Engineer: The target is chicken avidin-related protein 2: ARKCSLTGEWDNDLGSIMTIGAVNDNGEFDGTYITAVADNPGNITLSPLLGIQHKRASQPTFGFTVHWNFSESTSVFVGQCFVDRSGKEVLKTKWLQRLAVDDISDDWIATRVGNNDFTRQHTVEE

The starting design is a 72-residue minibinder: MEKEDYDFTVEVGGKKFHIEADATIVTYGNKKSYDFDVVIEVDGKKTTQHLHFEAKADDDNVLEQLVLSLFI

In silico complex, binder last:
């Protein structure tokens, strides 16, 4: 059976790209993330990500944190790495983005919630 | 509980995205809670998302917040 590996380059078809490095013996990994929203011509930066996966399963669950370089916000993603019947790898995630607020009384406005699905970048897909 | 529909096009990174979003909105005092079911079409392909955020009831920038959330 084919294993789903997090290492490599992923996109979500909305212009976001993340790159995940090697997964160590503890299931830990790091990488970078670029979002389409942060893609102003003069302000493009890579944001670091850090995460961990379960190493036992062929389709591991994982979590990672993105430290956004373009804002005072932090996101967490939790998901699972799947291989479908055609052999295509998909990362299915849900995320929270926490925005910085100046005062605790504004805590209620500060968290956004969503999902993202990622597939592999490949040289033949355009 | 209120329902609102959004249908618009946005250009991000040189690509045009067609966005259809159905919002369920709960208003409580000066605050609103938004839950969106979104279909995004780009280059003939459709992607779906679910989003949630809070906003002030008099916020003029809900559409901008939706776009920022979609393209994370």
């Amino acid at each position: 059976a084919r294993k789903c590996s997090l290492t490599g380059e992923w996109d979500n078809d909305l212009g976001s790209i993340m790159t995940i490095g090697a997964v160590n013996d503890n299931g830990e990994f790091d990488g970078t993330y670029i979002t389409a929203v942060a893609d102003n011509p003069g302000n493009i930066t890579l944001s670091p990500l850090l995460g961990i996966q379960h190493k036992r399963a062929s389709q591991p669950t994982f979590g990672f944190t993105v430290h956004w370089n373009f804002s005072e916000s932090t996101s967490v993603f939790v998901g699972q790495c799947f291989v479908d019947r055609s052999g295509k790898e998909v990362l299915k995630t849900k995320w929270l983005q926490r925005l910085a607020v100046d005062d605790i009384s504004d805590d209620w406005i500060a968290t956004r919630v969503g999902n993202n699905d990622f597939t592999r970048q490949h040289t033949v897909e355009e | 509980m209120e329902k609102e529909d959004y249908d618009f096009t946005v250009e991000v990174g040189g690509k045009k995205f067609h966005i259809e979003a159905d919002a369920t909105i709960v208003t409580y005092g000066n605050k609103k809670s938004y839950d969106f079911d979104v279909v995004i079409e780009v280059d003939g392909k459709k992607t779906t998302q679910h989003l949630h955020f809070e906003a002030k009831a008099d916020d003029d920038n809900v559409l901008e917040q939706l776009v920022l959330s979609l393209f994370i």

Where does it sit?

Analyst: Binder strand 4 runs along target V113 to N115, while the binder's C-terminal residue reaches target W68 and W95. Target L14, A36, V37 and W108 offer nonpolar surface, and target R112 lies beside the binder's helix. All structures and effects on binding here are computational predictions, not measurements.

Engineer: What is your verdict on binder substitutions K31F/H52Q/L68S: a help, a hindrance, or neither?

Analyst: A predicted hindrance. Binder F31 adds contact with target I109, and binder S68 hydrogen-bonds to target R112. However, binder Q52 keeps only the backbone bond to target V113, losing histidine's packing, and binder F71 leaves target V37. Those losses may outweigh the gains, but no substitution is isolated.

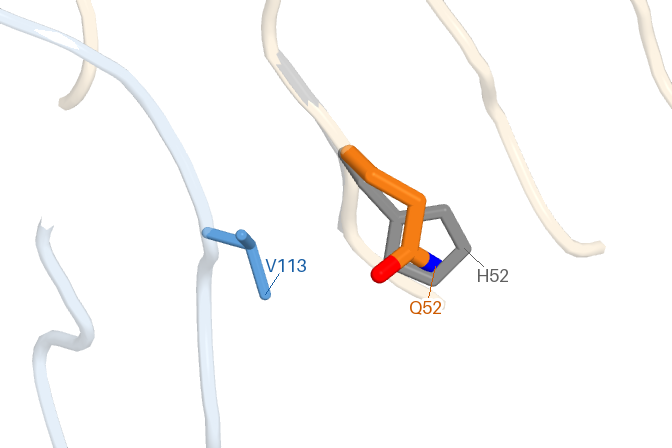
H52Q beside target V113, with the old side chain gray, the new one orange and target residues blue. Here and below, any dashes link polar atoms that lie close in one sampled model; the text goes by what most predictions agree on, which may be fewer bonds.

Engineer: Would I40V make the binder better?

Analyst: Probably not; predicted binding looks unchanged. Both side chains rest against target L14 from strand 3, so isoleucine's extra carbon seems dispensable. The start remains the running best.

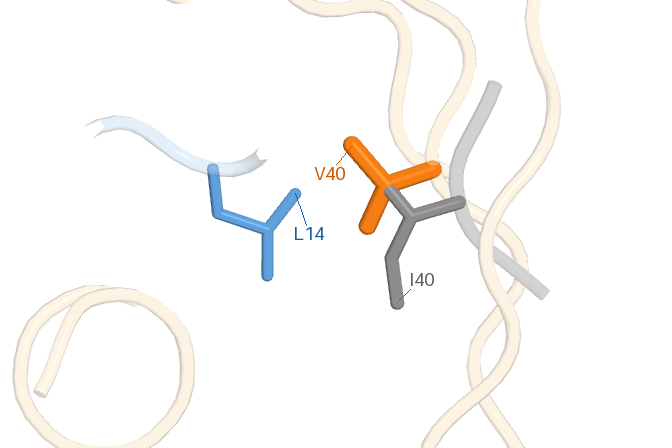
I40V beside target L14.

Engineer: Is it fair to say Q49K outperforms the running best?

Analyst: Yes, it is predicted to, and it carries forward. Glutamine on strand 4 only grazes the target, whereas lysine hydrogen-bonds to target N116 and the backbone of N115. Its longer reach plausibly brings a donor to those acceptors.

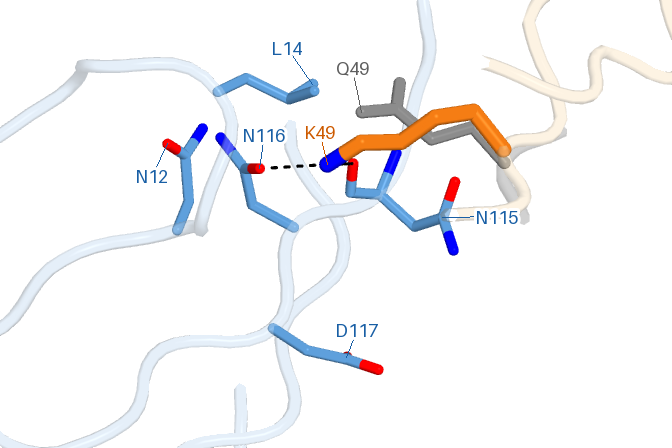
Q49K with target L14, N115 and N116.

Engineer: Is I40F/K45R/I72V likely to harm binding?

Analyst: Yes, harm is predicted. Binder F40 still meets target L14, but binder R45 loses lysine's salt bridge to target D13, and binder Q65 lets go of target R112. The terminal valine retains contact with target W68 and W95, though it may fill that space less well. The blame cannot be apportioned.

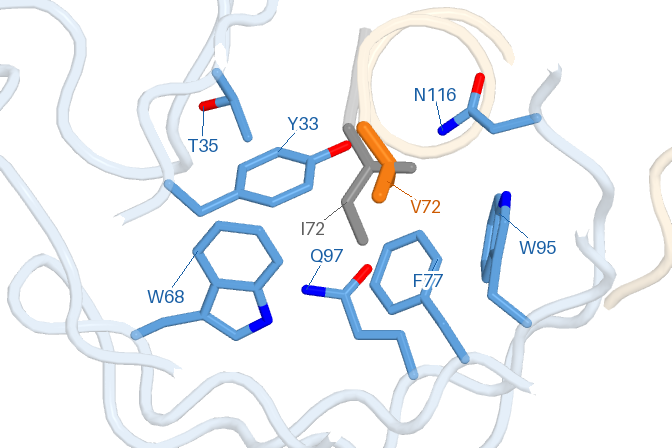
I72V with target Y33, W68, W95 and N116.

Engineer: Does K45Y/L51V/H52S help, hinder, or neither?

Analyst: Neither, by the prediction, so it is left behind. Along strand 4, Y45 trades the salt bridge with target D13 for a hydrogen bond and packing. The smaller V51 and S52 lose packing against target W95 and V113, respectively. A new salt bridge from binder K49 to target D13 may help compensate.

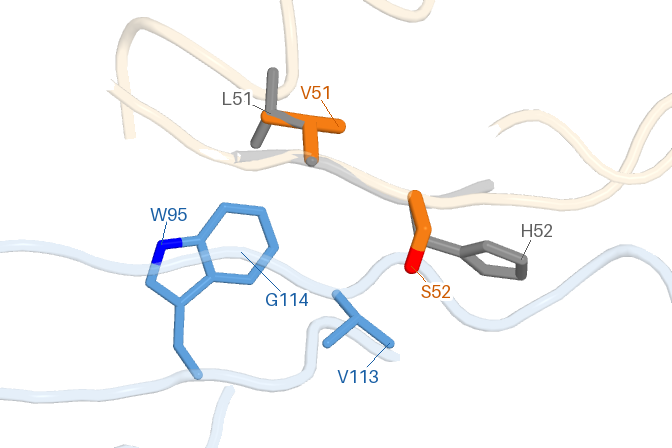
L51V/H52S with target W95, V113 and G114.

Engineer: Would K31R/L51I/H52W improve the binder?

Analyst: Probably, yes; it is modelled as better and becomes the running best. Each position keeps its partner: binder R31 lies against target W108, binder I51 against target W95, and binder W52 against target V113, with its backbone bond intact. Isoleucine's branching or tryptophan's broad ring may fit more snugly, but the contacts alone don't explain the gain.

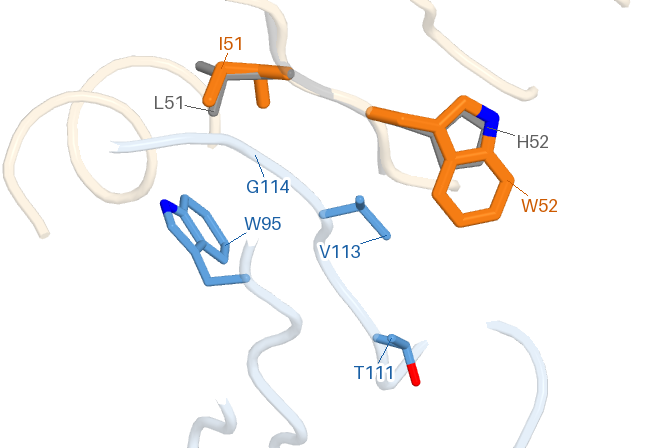
L51I/H52W with target W95, T111 and V113.

Engineer: Does E54S outperform the running best?

Analyst: No, computed performance is on par, and E54 stays. Serine on strand 4 still touches target W108, suggesting that this contact doesn't need glutamate's charge or length.

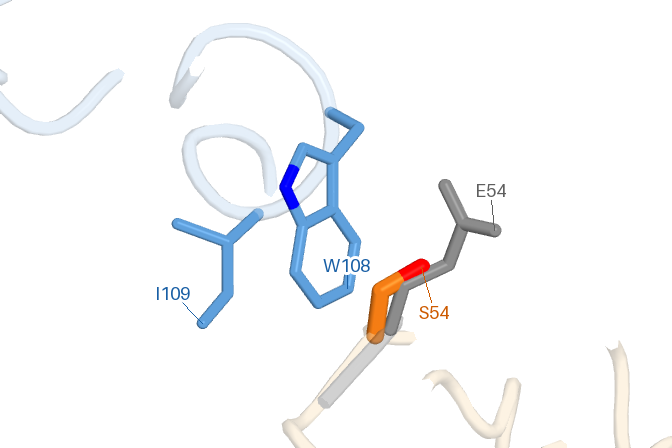
E54S with target W108 and I109.

Engineer: Is H50T likely to be harmful?

Analyst: No, it is expected to be neutral, and the running best stands. This strand 4 position bonds to target N115 through its backbone, which either residue can supply.

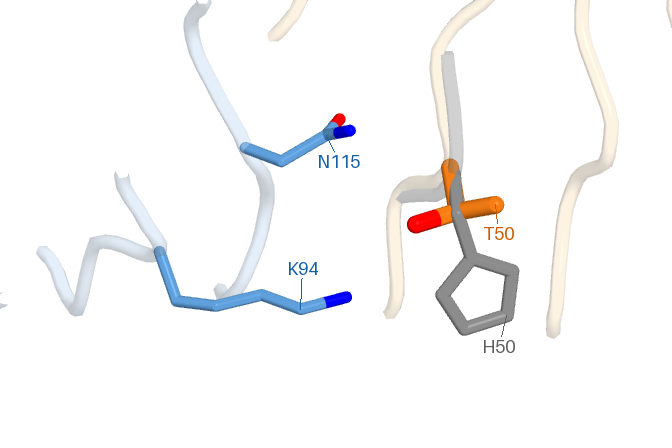
H50T with target K94 and N115.

Engineer: And your verdict on T9D/K32H/K56P?

Analyst: No real predicted difference, so none is kept. Binder positions 9 and 32, on strands 1 and 3, make no lasting target contact before or after. Proline at 56 leans on target W108 as lysine does, so nonpolar contact may suffice there.

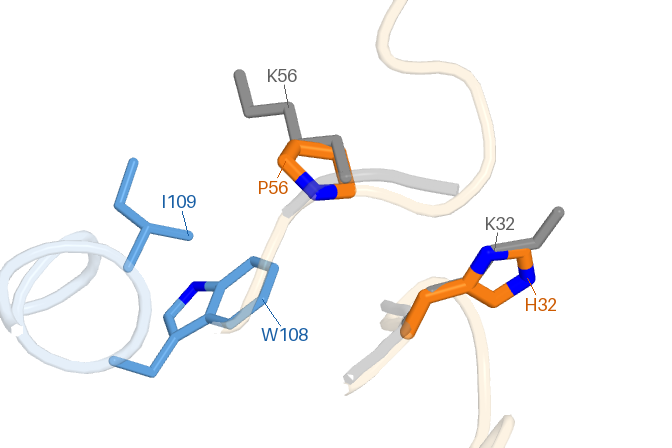
K32H/K56P with target W108 and I109.

Engineer: Would D43N/H50T/L68E make it better?

Analyst: Probably, though the predicted gain is slight. All three carry forward. On the binder's helix, L68 only brushes target V37 and R112, whereas glutamate forms a salt bridge with that arginine. This pairing is the likeliest cause, since binder loop position 43 has no stable contact and H50T alone looks neutral.

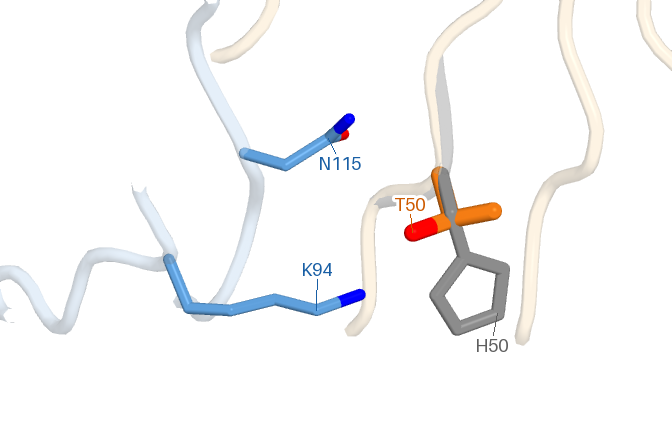
H50T beside target K94 and N115.

Engineer: Can we say R31K/I51L/E68A outperforms the running best?

Analyst: No, it is predicted to underperform. The restored K31 and L51 keep contact with target W108 and W95, but alanine cannot pair with target R112, and binder Q65 loses its packing there too. Releasing the arginine probably costs something, although the two reversions may contribute.

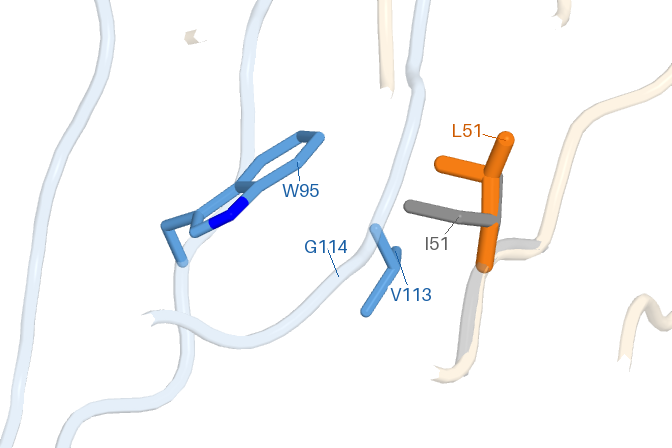
I51L with target W95, V113 and G114.

Engineer: Is W52L/Q65W/S69W likely to hurt?

Analyst: Yes, weaker binding is expected. Binder L52 keeps the backbone bond to target V113 but loses the packing. On the helix, W65 gives up glutamine's contact with target R112, while W69 settles against that arginine, which serine hardly reaches. Binder E68 loses its salt bridge, and binder E64 comes near the like-charged target D39. The two bulky rings may be displacing the helix.

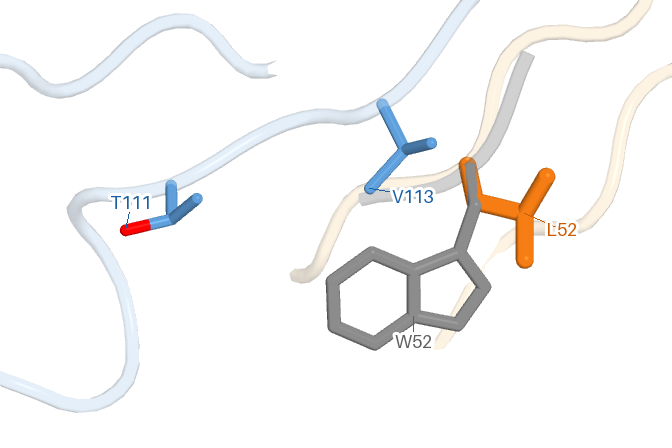
W52L with target T111 and V113.

Engineer: Is T50N/E68Q/I72Y a help, a hindrance, or neither?

Analyst: A hindrance, as modelled. Binder N50 preserves the backbone bond to target N115, but neutral Q68 reduces the salt bridge with target R112 to a hydrogen bond. Binder Y72 touches target W68, F70 and Q97, giving up target W95 and the backbone bonds to target N12, S16, Y33 and N116. Tyrosine may be too large to seat the terminus as isoleucine does.

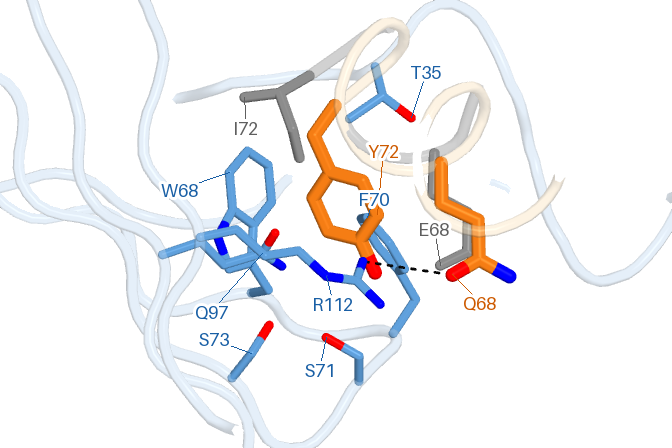
E68Q/I72Y with target W68, F70, Q97 and R112.

Engineer: Would R31Y/T47Y/E68Y make a better binder?

Analyst: Probably not; the prediction looks worse. Binder Y31 extends from target W108 to I109, and binder Y47 from target D13 to L14. Binder Y68 abandons target R112 for V37, F70 and Q97. The added aromatic contacts apparently fail to repay the lost salt bridge and the packing lost by binder V12, K49 and K56.

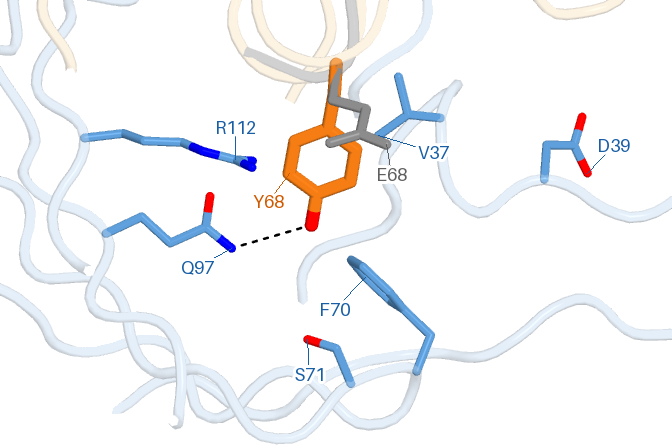
E68Y with target V37, F70, Q97 and R112.

Engineer: Which design is best overall?

Analyst: The one carrying K31R/D43N/Q49K/H50T/L51I/H52W/L68E, predicted to be far better than the start, with a confidently modelled interface: MEKEDYDFTVEVGGKKFHIEADATIVTYGNRKSYDFDVVIEVNGKKTTKTIWFEAKADDDNVLEQLVESLFI

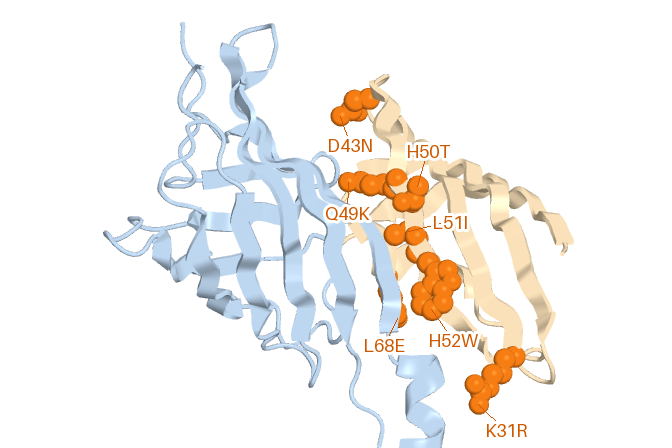
The final complex, with the target pale blue, the binder pale orange and side chains that differ from the start as orange spheres.

Engineer: So what does this target want from a binder?

Analyst: The predictions favor a strand bonded through its backbone to target V113 and N115, with lysine at binder 49 reaching target N116, the only gain traced to a single substitution. They also favor binder I51 against target W95, binder W52 against target V113 and binder R31 against target W108, though only as a group. Glutamate at binder 68 appears to suit target R112. A compact hydrophobic residue at binder 72, such as isoleucine, fits against target W68 and W95 while keeping its backbone bonds, and binder F71 covers target L14, A36 and V37.

Binder positions 40, 50, 54 and 56 tolerate some change. The predictions argue against removing the charge at binder 68, crowding the helix with tryptophans or ending in tyrosine, though each warning comes from a variant with several substitutions.